The starting design is a 125-residue nanobody directed at a response regulator transcription factor from an Anaerolineae bacterium, possibly just one domain of that protein.

Target sequence: MTNSPVIRVMIVDDHPQVRRGLGVFLELWDDFLFVGEADNGEKAVALVEELQPHVILMDLVMPVMDGVTATRIIRHNYPNVQIVVLTSTIDIEVIQEALDAGAKTYMLKNVTIDTMAKTIRSAASD

Starting nanobody: QVQLQESGGGTVQPGGSLKLSCSAAPESTIGIQILGWFRQAPGQEREFVAGILVEDGIAYYADSVKGRFTISRDNAMNAVYLQMNSVKAEDTAVYYCAAITIDRRRDSKDKTIYWGQGTQVTVSS

Structure prediction before any mutation:
Amino acid sequence: MTNSPVIRVMIVDDHPQVRRGLGVFLELWDDFLFVGEADNGEKAVALVEELQPHVILMDLVMPVMDGVTATRIIRHNYPNVQIVVLTSTIDIEVIQEALDAGAKTYMLKNVTIDTMAKTIRSAASD
Amino acid sequence: QVQLQESGGGTVQPGGSLKLSCSAAPESTIGIQILGWFRQAPGQEREFVAGILVEDGIAYYADSVKGRFTISRDNAMNAVYLQMNSVKAEDTAVYYCAAITIDRRRDSKDKTIYWGQGTQVTVSS
């Protein structure tokens, strides 16, 4: 049993390999717990209260409800939940819209797991 | 229990290449979610190098090796490989193959790591 706080991470991405793979891999580190996933923004919004995430990794381009819209709703309704954008490529305008909507920062899907862990930890500590 | 056997270690010059192999008996990989490589230099803690997800083959890397090392898997041979390119003196370590299970619950997890015996890699001029 660890005395360190555990960071509850939710992953929202419309590609199942990204969601499940990253969630399992993050749990190699003892300070992360992969608490759940969603394949679009609408489901993510619906699950936040149940899952109680500290940090959401939020993809931007998704069916039904995109990541910018989901970020805005979640940040308005759950101001203690931090959102880190997770994107395949840099689209400066869309990333800026997500930051304006309340996302803490962004990162590319191909960063190292060390960089991803550091980003999540930094977001959770605020 | 998971039985892992590493091979391929040895001495290599800076800038050179080396390929490590790790094999497991087929029955011993049931329930394994991640196959990977860790390393330990003298006086250091064992550190993650690279890992690959058993289900779909997605790989993840540590900062120190990204772009130089490649992990891959051969399901037919039940083996995982670490291709080490552009090696540096800091890559000198004992390299351990690892098989990892994670039993996730809503508010907790149980992680078990099965280790190989280790194979020495020495980078020297």

Residues are numbered sequentially along each chain, not by an antibody scheme. All structures and outcomes here are computed predictions, untested by experiment.

The nanobody sits against a helical surface of the target. Its Ile34, Phe48, Leu53, Tyr60 and Ile100 cover a hydrophobic patch that includes the target's Val24, Phe25, Leu28 and Ile113. On one side, framework residues Tyr61, Asp63 and Lys66 hydrogen-bond to the target stretch from Asn110 to Thr115. On the other, CDR3 reaches the target's Glu27, Asp30 and Arg8. Each step mutates the working design, the best so far.

## Step 1: L53K

The predicted affinity with L53K falls far below that of the starting design. Leu53, in CDR2, rests against the target's Gly21, Val24 and Phe25, whereas the lysine variant cannot be placed reliably. Burying a charge against this nonpolar surface is probably costly.

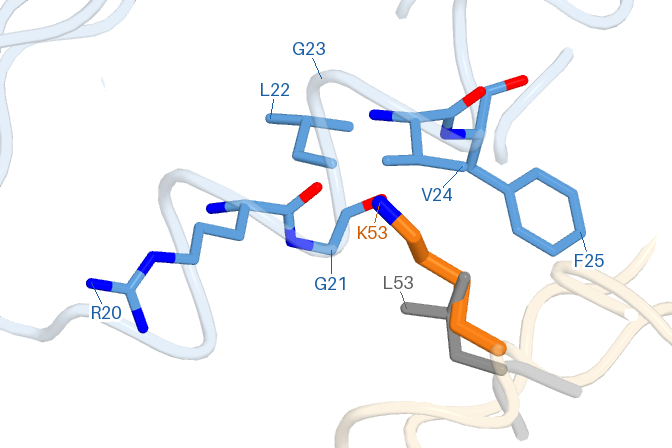
L53K overlaid on the earlier pose, with the old side chain gray, the new one orange, and target residues, including Gly21, Val24 and Phe25, blue. In every panel, a dashed line is a polar contact in that particular model; the description keeps to bonds found in a majority of the models.

## Step 2: I34L and S108T

With I34L and S108T, the nanobody is predicted to bind much less tightly. Ile34 in CDR1 touches the target's Val24 and Phe25, while Ser108 in CDR3 only grazes its Leu33. Both mutations are conservative, yet no dependable binding mode emerges, and their effects cannot be separated.

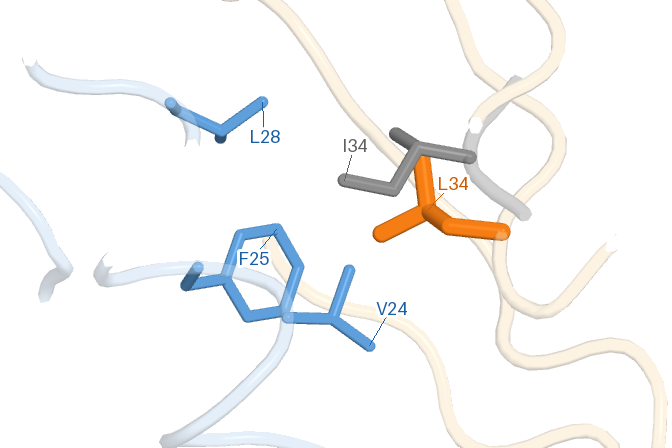
I34L beside the target's Val24, Phe25 and Leu28.

## Step 3: I102R

The expected consequence of I102R is greatly weakened binding. Ile102 in CDR3 lies against the target's Glu27. Arginine might seem a natural partner for that acid, but the variant's placement is uncertain. A compact, nonpolar side chain may fit better here.

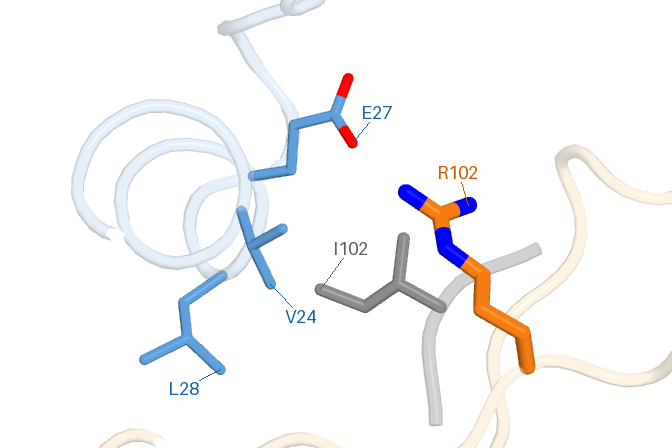
I102R overlaid on the earlier pose, near the target's Val24, Glu27 and Leu28.

## Step 4: I34Y and I102H

Combining I34Y and I102H gives a large predicted loss. Rings replace the isoleucines that meet the target's Val24, Phe25 and Glu27, and again no trustworthy pose results. Crowding is plausible, though either mutation could be responsible. The starting design remains the working design.

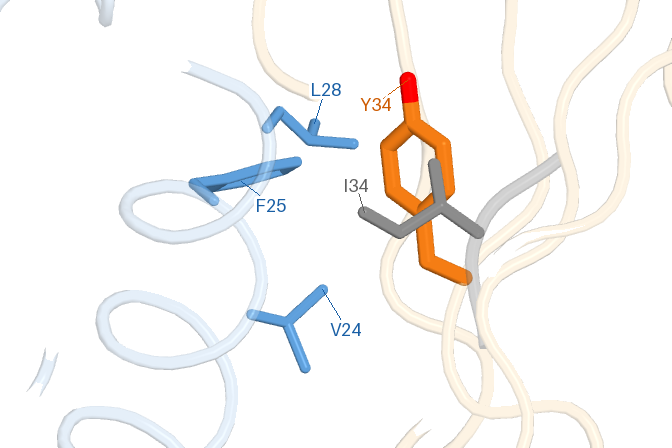
I34Y beside the target's Val24, Phe25 and Leu28.

## Step 5: D56R

The modelled affinity with D56R roughly equals that of the working design. At this CDR2 position, arginine touches the target's Gln17 just as aspartate does, and the nanobody's Tyr60 gains a hydrogen bond to the target's Leu22 backbone. Charge seems to matter little here, and Asp56 stays.

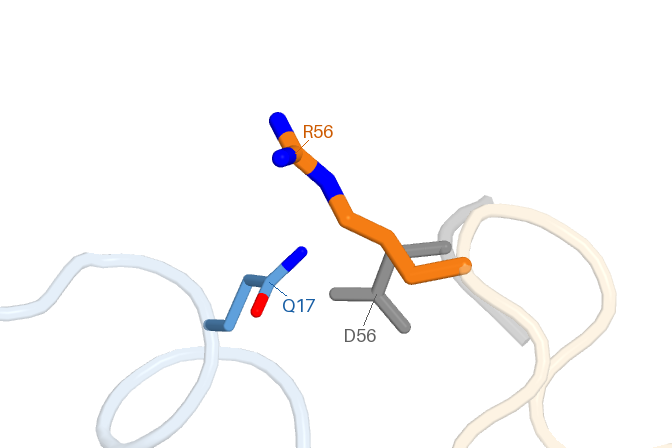
D56R next to the target's Gln17.

## Step 6: D56Y

With D56Y, the nanobody is predicted to bind more tightly. The contact is still with the target's Gln17, so no new partner explains the gain. A broad ring may cover that helical surface better than either charged side chain. Tyr56 joins the working design.

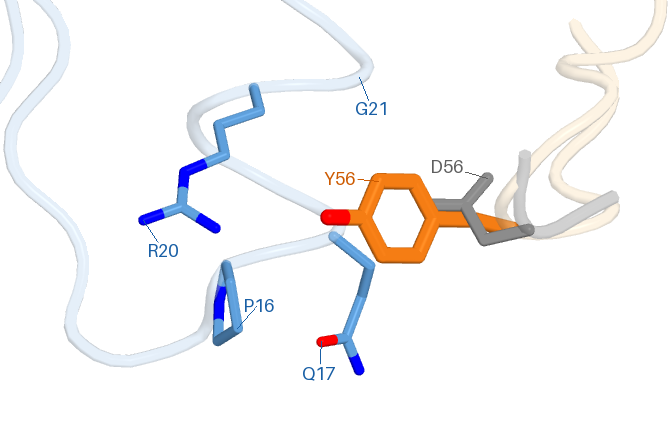
D56Y among the target's Pro16, Gln17, Arg20 and Gly21.

## Step 7: Q33M and Y56S

Together, Q33M and Y56S are expected to weaken binding sharply. In CDR1, Met33 meets the target's Arg20, whereas Gln33 meets Val24. Ser56 still reaches the target's Gln17, but the pose shifts: the nanobody's Phe48, Ile58 and Ile102 lose the target's Trp29, Gln17 and Glu27, respectively. Neither mutation can be singled out, and both are dropped.

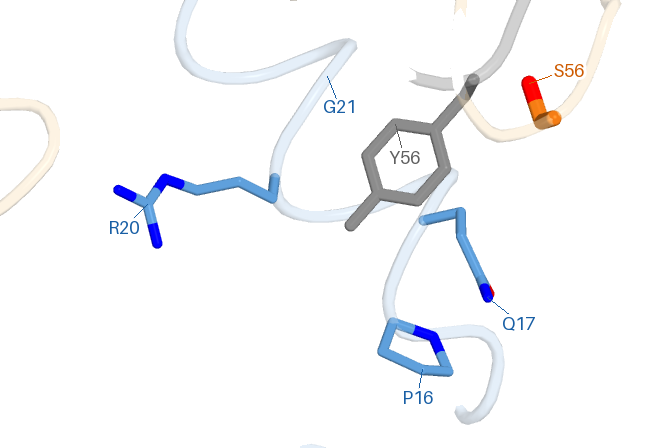
Y56S among the target's Pro16, Gln17, Arg20 and Gly21.

## Step 8: Y60L

The computed verdict on Y60L is a loss. Tyr60 in CDR2 spans the target's Leu22, Phe25 and Ile113. Leucine keeps the latter two and picks up Thr112, but lets go of Leu22. The nanobody's Gln33 and Leu53 also lose the target's Val24 and Gly21. Leucine is probably too short to fill this site, so Tyr60 stays.

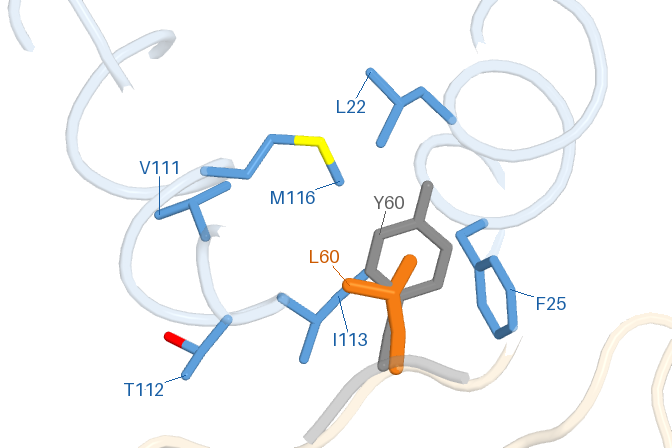
Y60L near the target's Leu22, Phe25, Thr112 and Ile113.

## Step 9: L53Q

The predicted affinity with L53Q exceeds that of the working design. Leu53 now touches the target's Gly21 and Phe25, while glutamine touches Gly21 and Val24, and the nanobody's Tyr56 gains the target's Pro16. Set beside step 1, this suggests that the site accepts a neutral polar group but not lysine's charge or length. Gln53 is carried forward.

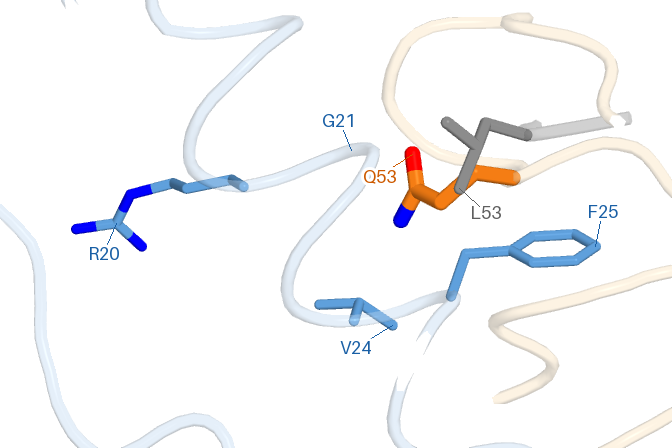
L53Q against the target's Gly21, Val24 and Phe25.

## Step 10: R104Q

With R104Q, the modelled binding is about as tight as before. Arg104 in CDR3 forms a salt bridge with the target's Glu27, and glutamine replaces it with a hydrogen bond while staying in contact. A neutral donor apparently serves as well as a charge, but without a gain Arg104 remains.

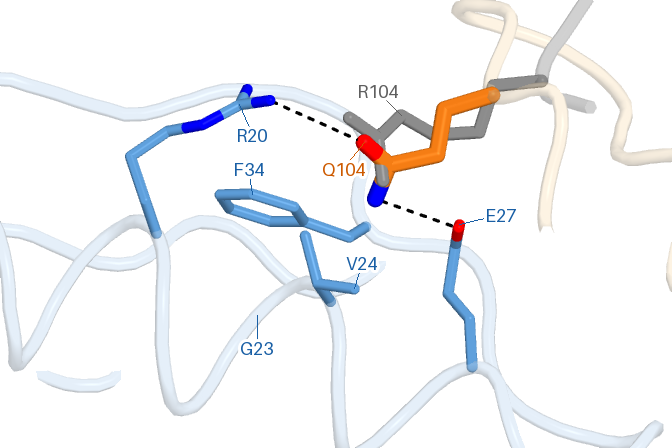
R104Q beside the target's Glu27 and Phe34.

## Step 11: Y60F and K109G

The predicted consequence of Y60F with K109G is much weaker binding. Phe60 keeps the ring contacts but lacks the hydrogen bond that Tyr60 now makes to the target's Leu22 backbone. In CDR3, Lys109 bonds to the backbone of the target's Glu27, Trp29 and Phe32, whereas glycine makes no lasting contact.

Nearby contacts rearrange too, with the nanobody's Phe38 and Phe48 losing the target's Leu28 and Trp29. Either set of lost hydrogen bonds could matter, and the pair is dropped.

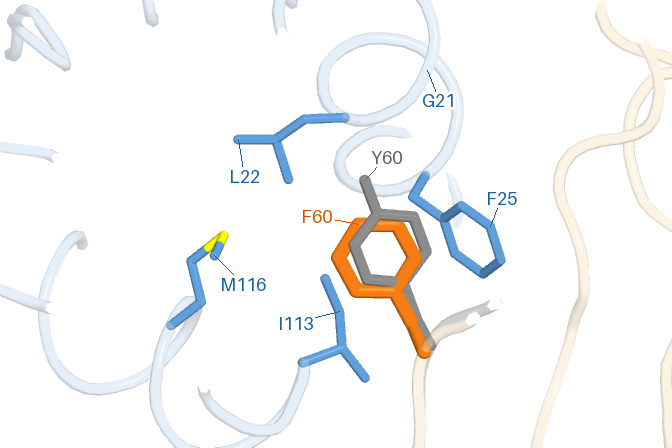
Y60F near the target's Gly21, Leu22, Phe25 and Ile113.

## Step 12: I58F

I58F comes out as a predicted loss. At this CDR2 position, isoleucine and phenylalanine both touch the target's Gln17, so the contacts do not explain the difference. A rigid ring may sit awkwardly against this polar neighbor. Ile58 stays.

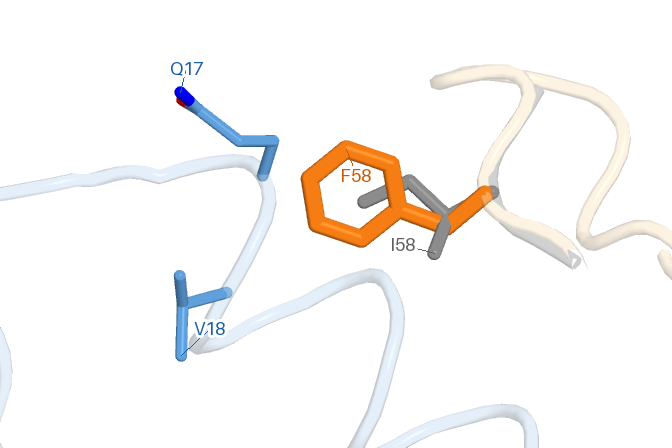
I58F next to the target's Gln17 and Val18.

## Step 13: Y60W

The computed affinity with Y60W trails that of the working design by a wide margin. Tryptophan keeps the target's Leu22, Phe25 and Ile113 and adds Gly21, while the nanobody's Ile34 and Ile102 gain the target's Val24. However, the hydrogen bond to the Leu22 backbone disappears. Extra contact is evidently not enough: tyrosine's size and hydroxyl both seem to suit the site, and it is retained.

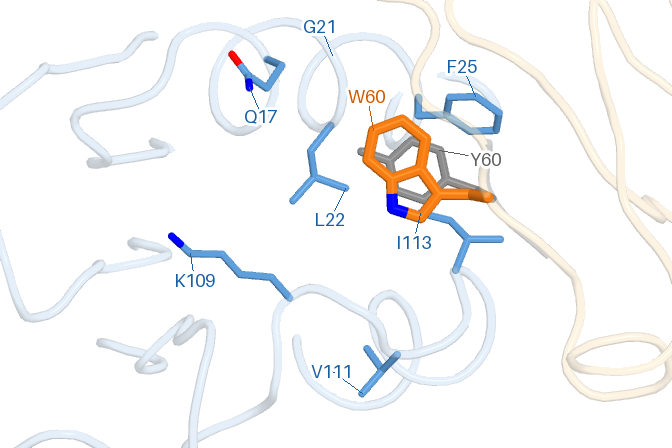
Y60W near the target's Gly21, Leu22, Phe25 and Ile113.

## Step 14: I34V

With I34V, the nanobody is expected to bind less tightly. Valine keeps isoleucine's contact with the target's Phe25 and adds Leu28, but the nanobody's Phe38 loses Leu28. Removing even a methyl group appears to unsettle this hydrophobic cluster, so Ile34 stays.

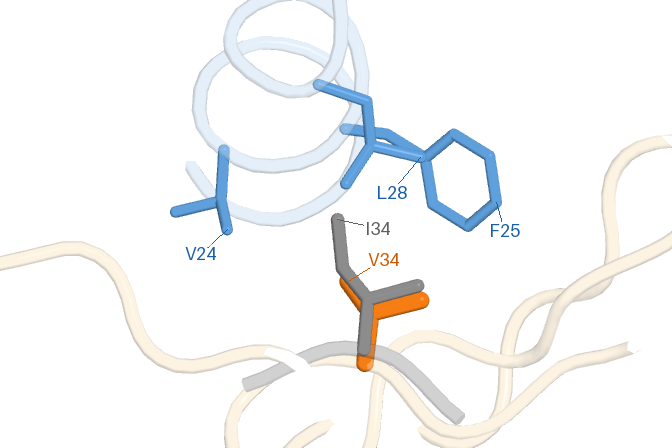
I34V beside the target's Val24, Phe25 and Leu28.

## Step 15: I58Q and R104N

Together, I58Q and R104N strengthen predicted binding. Gln58 keeps the contact with the target's Gln17, now pairing polar with polar. Asn104 trades arginine's salt bridge for hydrogen bonds to the target's Glu27 and the backbone of its Phe34.

Elsewhere in CDR3, Arg106 gains a salt bridge to the target's Glu50, and Lys109 reaches its Leu33. The shorter side chain at 104 may let the loop settle closer, but neither mutation is tested alone. Both enter the working design.

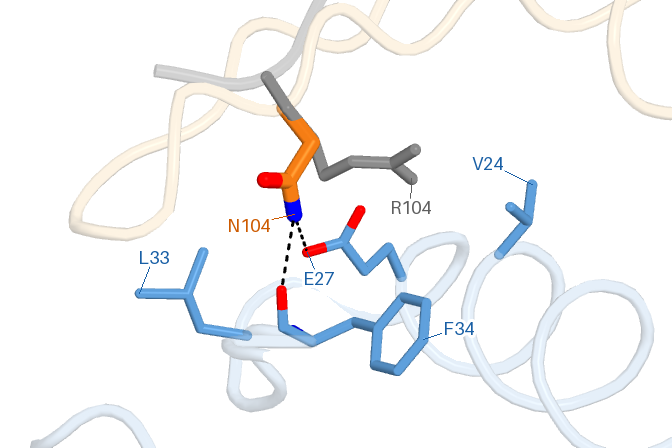
R104N near the target's Glu27, Leu33 and Phe34.

## Step 16: D107N

The modelled verdict on D107N is neutral. Asp107 in CDR3 forms a salt bridge with the target's Arg8, and asparagine substitutes a hydrogen bond. As in step 10, a neutral polar contact seems able to stand in for a charge pair. Asp107 is kept.

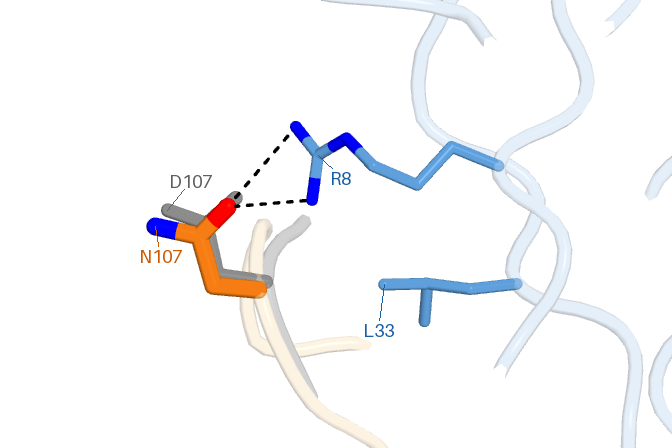
D107N near the target's Arg8 and Leu33.

## The resulting design

The best design is the one from step 15, carrying L53Q, D56Y, I58Q and R104N. It is predicted to bind far better than the start, with a confidently modelled interface.

Final nanobody: QVQLQESGGGTVQPGGSLKLSCSAAPESTIGIQILGWFRQAPGQEREFVAGIQVEYGQAYYADSVKGRFTISRDNAMNAVYLQMNSVKAEDTAVYYCAAITIDNRRDSKDKTIYWGQGTQVTVSS

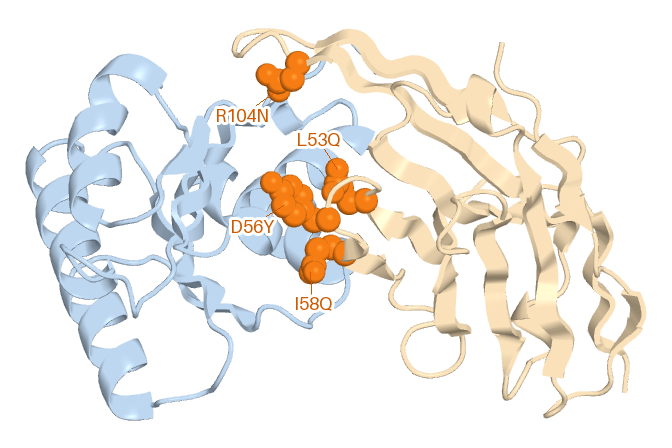
The final complex, with the target pale blue, the nanobody pale orange and the mutated side chains as orange spheres.

The predictions favor a closely fitted hydrophobic center. The target's Leu22, Phe25, Leu28 and Ile113 are covered by the nanobody's Ile34, Phe38, Phe48, Tyr60 and Ile100. Position 34 does best with isoleucine, and position 60 with tyrosine, which supplies both a ring and a backbone hydrogen bond. The framework hydrogen bonds from Tyr61, Asp63 and Lys66 persist, though they are never varied.

Around that center, the predictions favor neutral side chains in the nanobody: glutamine at 53, tyrosine at 56 and, as a pair, glutamine at 58 with asparagine at 104. Positions 104 and 107 appear content with hydrogen bonds in place of salt bridges. Lys109 looks worth keeping for its grip on the target backbone, although it is never changed alone. The choices to avoid are lysine at 53, arginine at 102, phenylalanine at 58, and a smaller or larger substitute for Ile34 or Tyr60.